# Side-chain mutations in a minibinder against a PH domain

The starting design was a 65-residue minibinder modelled against the PH domain of Pleckstrin homology-like domain family A member 2 from Xenopus tropicalis.

Target sequence: ILKEGDLEKRSDSFLQLWKKRRCVLTADGLHLYSDARKRGKAKVLRFDSLAKLECVEWKGERVYFTLVTLGGQEIDFRCRERSRWNAEITLALV

Starting design: RTVPISLRVPVGDHQVIIYYEVLKDGELRIIRIENESGKPLTEEEREEVKDAADDFQNLIREAKQ

In silico complex, binder last:
Amino acid sequence: ILKEGDLEKRSDSFLQLWKKRRCVLTADGLHLYSDARKRGKAKVLRFDSLAKLECVEWKGERVYFTLVTLGGQEIDFRCRERSRWNAEITLALV
Amino acid sequence: RTVPISLRVPVGDHQVIIYYEVLKDGELRIIRIENESGKPLTEEEREEVKDAADDFQNLIREAKQ
Repeated sequence: ILKEGDLEKRSDSFLQLWKKRRCVLTADGLHLYSDARKRGKAKVLRFDSLAKLECVEWKGERVYFTLVTLGGQEIDFRCRERSRWNAEITLALV
Repeated sequence: RTVPISLRVPVGDHQVIIYYEVLKDGELRIIRIENESGKPLTEEEREEVKDAADDFQNLIREAKQ
């Protein structure tokens, strides 16, 4: 485990609300849980299935980034800059 | 293979996308710059893109510490 904490993920509904998800970063990918206690099924965004990491807004207090899958799915995230999620994900891609 | 990293930089009335490769030491190498408008960048706009790239590189370096 390289990093564990919460990220906000944009909902797929037409309201496009931001929802907090417990996330675990590993060398293999980003694991998204719906429950803060990590009960239930995790969605795994494997690095070998990603087309790119796009940093949409990365200066300032809030950071926005998007993971784009090889299948064309775009998953939008946001977090506080000091949480360093986009930097840690960037370093995990090595 | 590595996952490409891109950075959207607002410049004037359009956006520029910087594509990076992450090297093994955690350094970023620019592999291409794409202007979404299709217009060439002015010299001032090129400087803004360079400054943004430097800022992003520094952010990654700080995360390594």

All structures and binding effects described here were computed, not measured.

The binder's first strand paired with the backbone of target L53 and C55, and its R8 formed a salt bridge with target E54. Binder V3, I5, V22 and I60 covered a largely hydrophobic surface that included target T90, L91, L93 and V94, while the binder helix also rested against target W58. Each design was compared with the template, the best design so far, beginning with this one.

## I5D

I5D was predicted to bind far worse. The isoleucine had lain against target L53, T90 and L93, whereas the aspartate design could not be placed reliably on the target. The likely cause was the cost of burying a charge among nonpolar side chains.

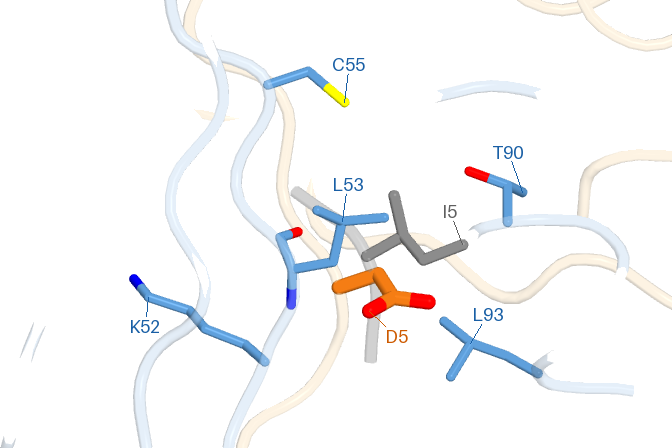
I5D laid onto the earlier pose beside target L53, T90 and L93, with the old side chain gray, the new one orange and target residues blue. The close-ups each come from a single predicted structure, whose polar contacts are dashed; the discussion ignores those that don't recur across predictions.

## V22L and D55N

Together, V22L and D55N left predicted binding about the same, and neither was kept. The leucine reached target T90 as well as V94, while the asparagine traded contact with target W58 and a salt bridge to K59 for a hydrogen bond to E81. Gains and losses may have cancelled.

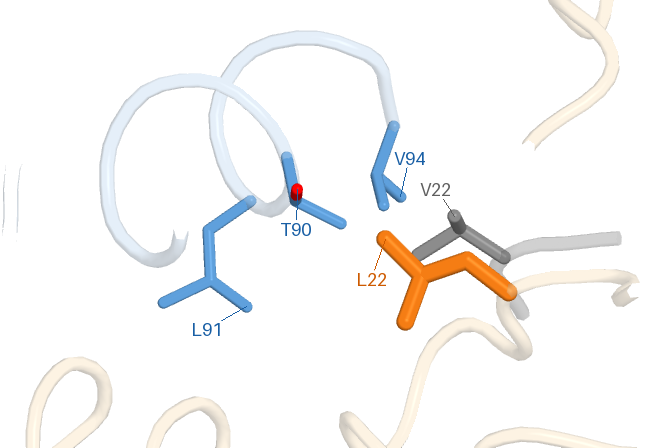
V22L beside target T90, L91 and V94.

## R1H and P4E

The modelled interaction grew stronger with R1H and P4E, and both entered the template. The histidine gave up hydrogen bonds to the backbone of target F47 and D48, kept the one to L50 and reached L70. The glutamate added a backbone hydrogen bond with target A51. Unlike proline, it has an amide hydrogen to donate, which plausibly extended the strand pairing, although neither mutation was tested alone.

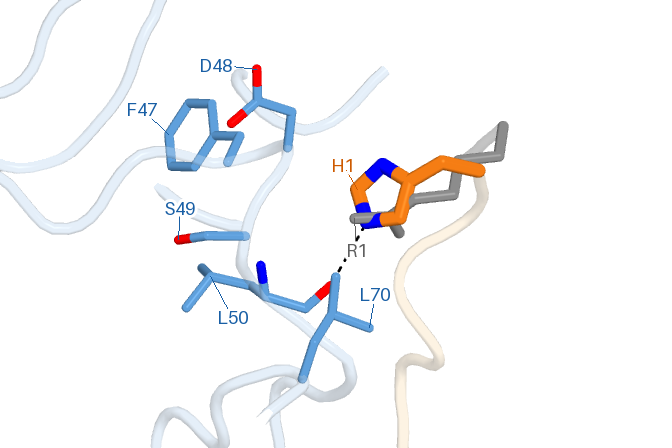
R1H beside target F47, D48, L50 and L70.

## R8T

R8T was predicted to weaken binding greatly. Threonine preserved the strand's backbone hydrogen bonds with target C55 and E57 but lost both the packing and the salt bridge with E54. Backbone pairing apparently could not make up for a long, positive side chain.

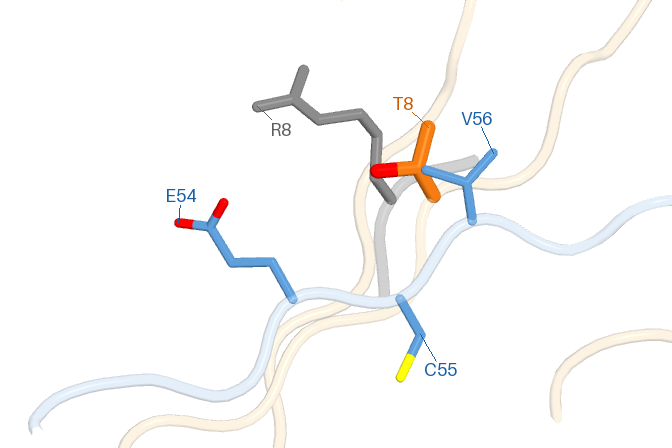
R8T beside target E54, C55 and V56.

## E62K and A63E

The helix mutations E62K and A63E were predicted to destabilize the complex severely. The lysine lost a salt bridge and a hydrogen bond to target R84. The new glutamate formed its own bridge to that arginine but lay close to target E88, so repulsion between like charges may have outweighed the replacement.

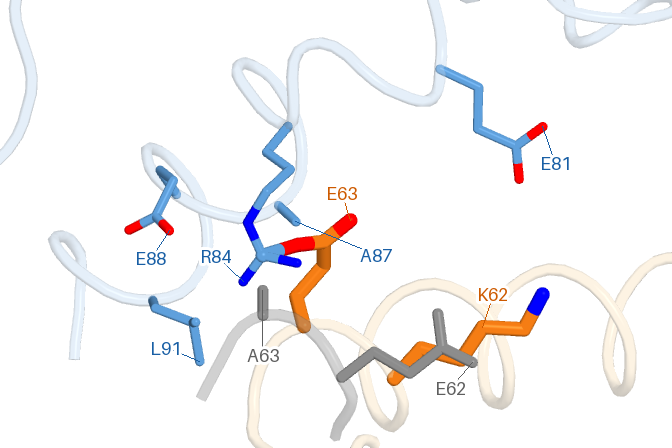
E62K and A63E beside target R84, A87 and E88.

## I5N and L59K

By the model, I5N with L59K made the design less likely to bind. The asparagine only grazed target L53 and L93, where isoleucine had packed against T90 and L93. On the binder helix, the lysine exchanged contact with target A87 for a salt bridge to E81, which seemingly did not repay the lost nonpolar packing.

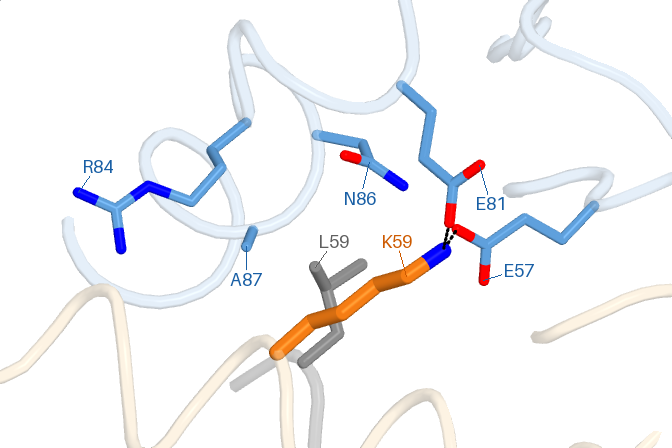
L59K beside target E81, R84 and A87.

## V22L and A63V

The design carrying V22L and A63V was predicted to bind better and became the template. From the second strand, leucine reached target T90 and L93 in addition to V94. On the helix, valine settled against target R84, A87, E88 and L91, which alanine had scarcely reached. Both probably filled spare room. The earlier neutral result with V22L pointed toward A63V, but D55N could have masked a benefit there.

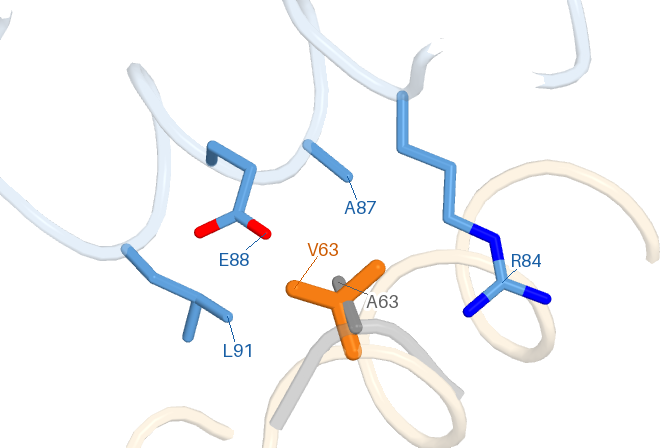
A63V beside target R84, A87, E88 and L91.

## H1V

H1V weakened the modelled interaction. The terminal histidine had rested on target D48 and L70 and hydrogen-bonded to the L50 backbone, whereas valine merely brushed target F47. A short, nonpolar side chain appeared unable to anchor this end of the binder.

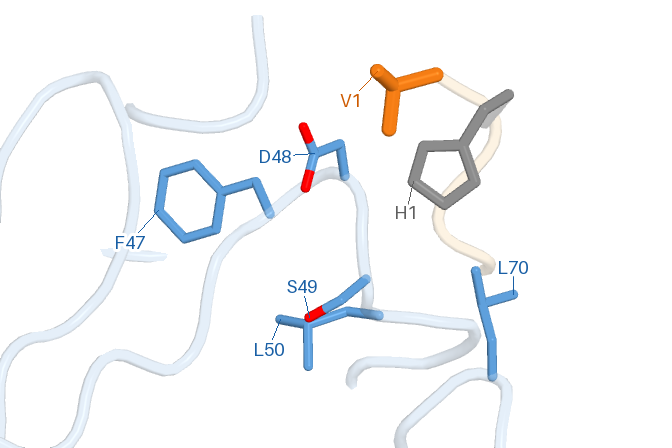
H1V beside target F47, D48, L50 and L70.

## L22H and V63Y

With L22H and V63Y, the design was predicted to bind much worse. The histidine kept target V94 but lost T90 and L93. The tyrosine retained the valine's partners and added a hydrogen bond to target E88, yet binder E62 lost its bridge to target R84, and binder I5 left target L93. Polarity at the first site, bulk at the second, or both could have been responsible.

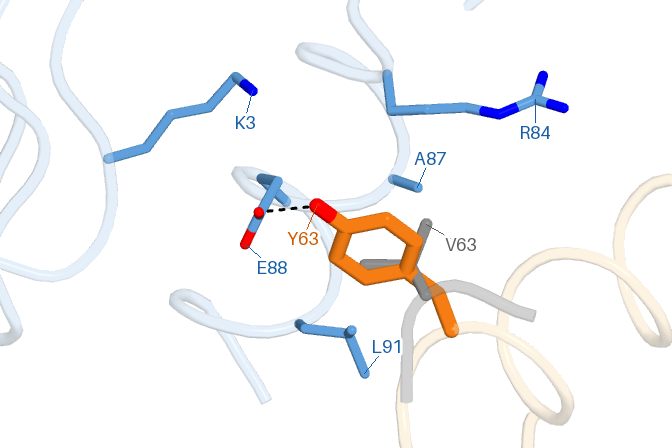
V63Y beside target R84, A87, E88 and L91.

## L7F and E62L

L7F and E62L were predicted to weaken binding. The phenylalanine touched target C55 but no longer V56, and the leucine reduced the salt bridge with target R84 to simple packing. Binder R8, V9 and A52 also lost their contacts with target E57, suggesting that the strand's end had been disturbed.

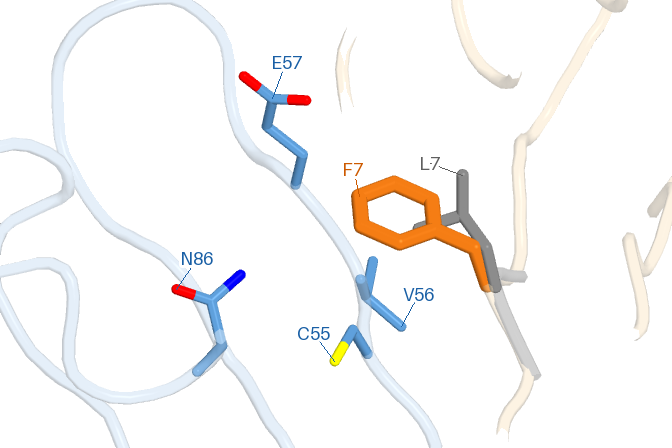
L7F beside target C55, V56 and E57.

## V3W

V3W, in the binder's opening loop, was predicted to destabilize the complex. Tryptophan kept the valine's contacts with target L50, K52 and L93 and added F47, A51, L53 and L67. However, binder I5 lost its hold on target L93. The large ring may have crowded its neighbour, so that broader contact gave a poorer fit.

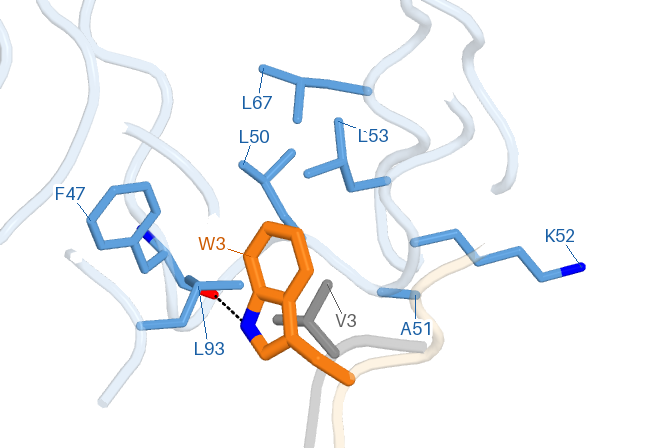
V3W among target F47, L50, K52, L67 and L93.

## S6Y and I17S

The modelled interaction became weaker with S6Y and I17S. The tyrosine maintained the strand pairing, lay against target K52 and E54, and hydrogen-bonded to the latter. The new serine lost a marginal contact with target E54, and binder R8 came away from target V56. The tyrosine may have disturbed that arginine, or the serine may have loosened the binder's sheet.

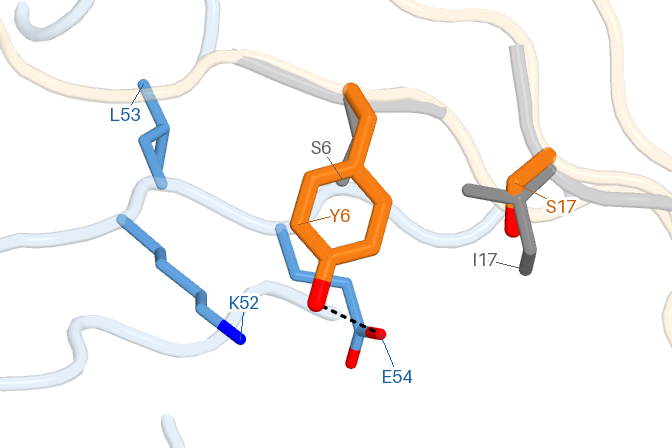
S6Y and I17S beside target K52, L53 and E54.

## R8K

R8K was predicted to bind worse. Lysine kept the salt bridge to target E54 but no longer packed against it, and binder V9 lost target E57. Charge thus seemed to supply only part of arginine's value, with its broad guanidinium group perhaps supplying the rest.

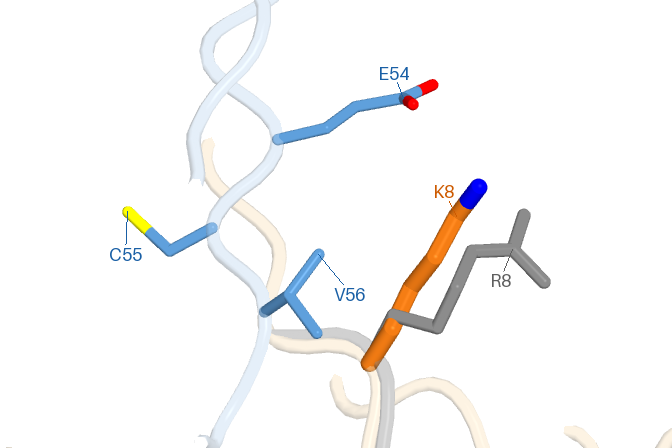
R8K beside target E54, C55 and V56.

## Q57R

Q57R was predicted to strengthen binding and was carried into the template. Neither side chain at this helix position made lasting contact with the target, so the contacts did not explain the gain.

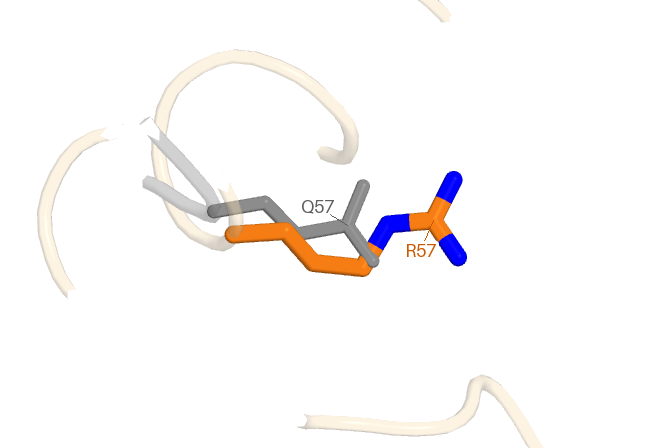
Q57R, with no target residue near enough to be drawn.

## R8H and L22F

R8H combined with L22F made binding far less likely, by the model. The histidine lost target E54 and the backbone hydrogen bond with E57, while the phenylalanine exchanged target L93 for T90. The result agreed with the earlier arginine replacements, though the phenylalanine's share remained unknown.

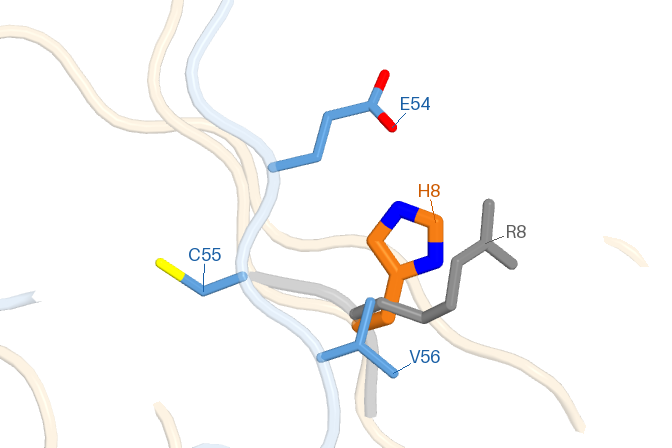
R8H beside target E54, C55 and V56.

## I17K and L22M

I17K and L22M, both on the second strand, were predicted to destabilize the complex greatly. The lysine gained a salt bridge to target E54, and the methionine left target L93 for T90 and L91 while keeping V94. These contacts did not readily explain so large a loss, although the lysine may have competed with binder R8 for the same glutamate.

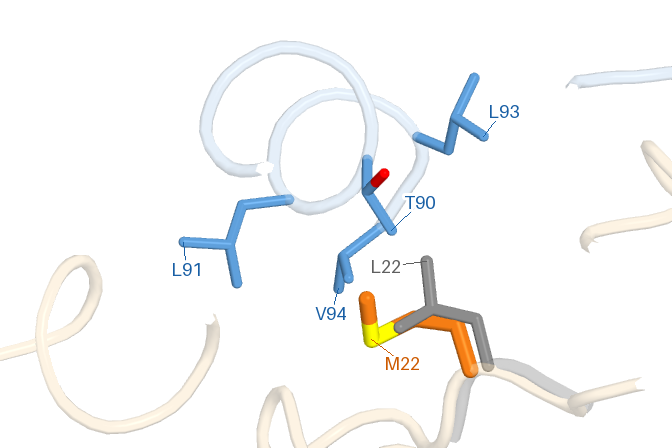
L22M beside target T90, L91, L93 and V94.

## I5V and L7H

The modelled interaction weakened sharply with I5V and L7H. The shorter valine hardly reached target L93, and the histidine kept target C55 but lost V56 and E57. Binder R8 also stopped packing against target E54. Together, the mutations probably loosened the fit along the first strand.

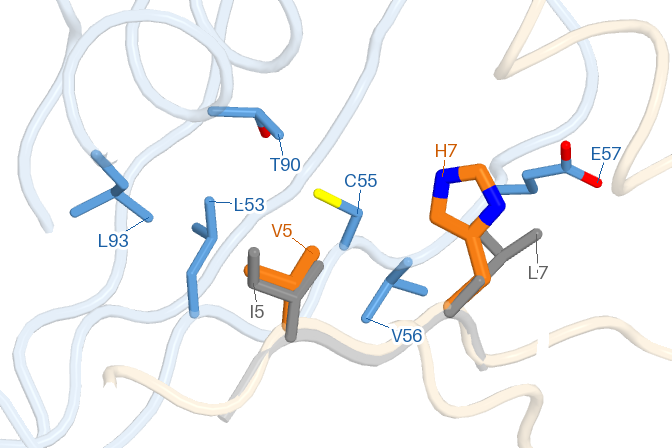
I5V and L7H beside target L53, C55, V56, E57 and L93.

## R1H, P4E, V22L, Q57R and A63V combined

The best design carried these five mutations. It was predicted to bind far better than the starting design, and its interface was modelled with confidence.

Final design: HTVEISLRVPVGDHQVIIYYELLKDGELRIIRIENESGKPLTEEEREEVKDAADDFRNLIREVKQ

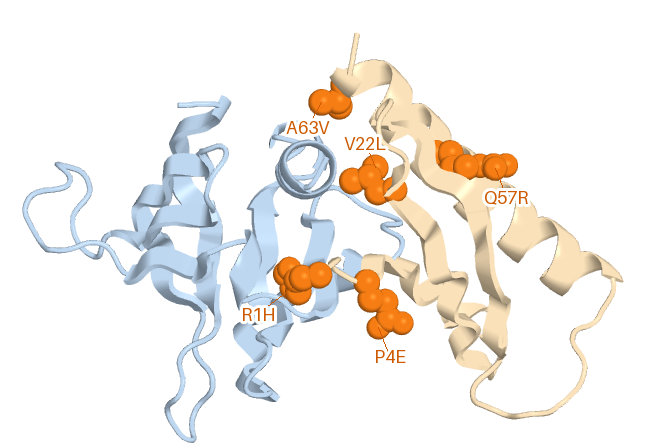
The final complex, with the target pale blue, the binder pale orange and side chains that differ from the start as orange spheres.

The predictions favored a binder strand paired with the target backbone from A51 to E57. On the binder, they preferred histidine to valine at position 1, valine to tryptophan at 3 and, most clearly, arginine at 8, facing target E54. Arginine at binder position 57 also helped, without direct contact.

Paired mutations gave less certain support to glutamate over proline at binder position 4 and to aliphatic side chains elsewhere: I5 and L22 against target L93, L7 along target C55 to E57, and V63 near target A87 and L91. Binder E62 was best left to pair with target R84, while binder F56 and I60 provided packing that was never varied.

The predictions disfavored polar or shorter replacements at the aliphatic positions, and every design that put an aromatic ring at binder position 3, 6, 7, 22 or 63 fared worse. New salt bridges and extra contacts were no assurance of stronger modelled binding when existing packing was lost.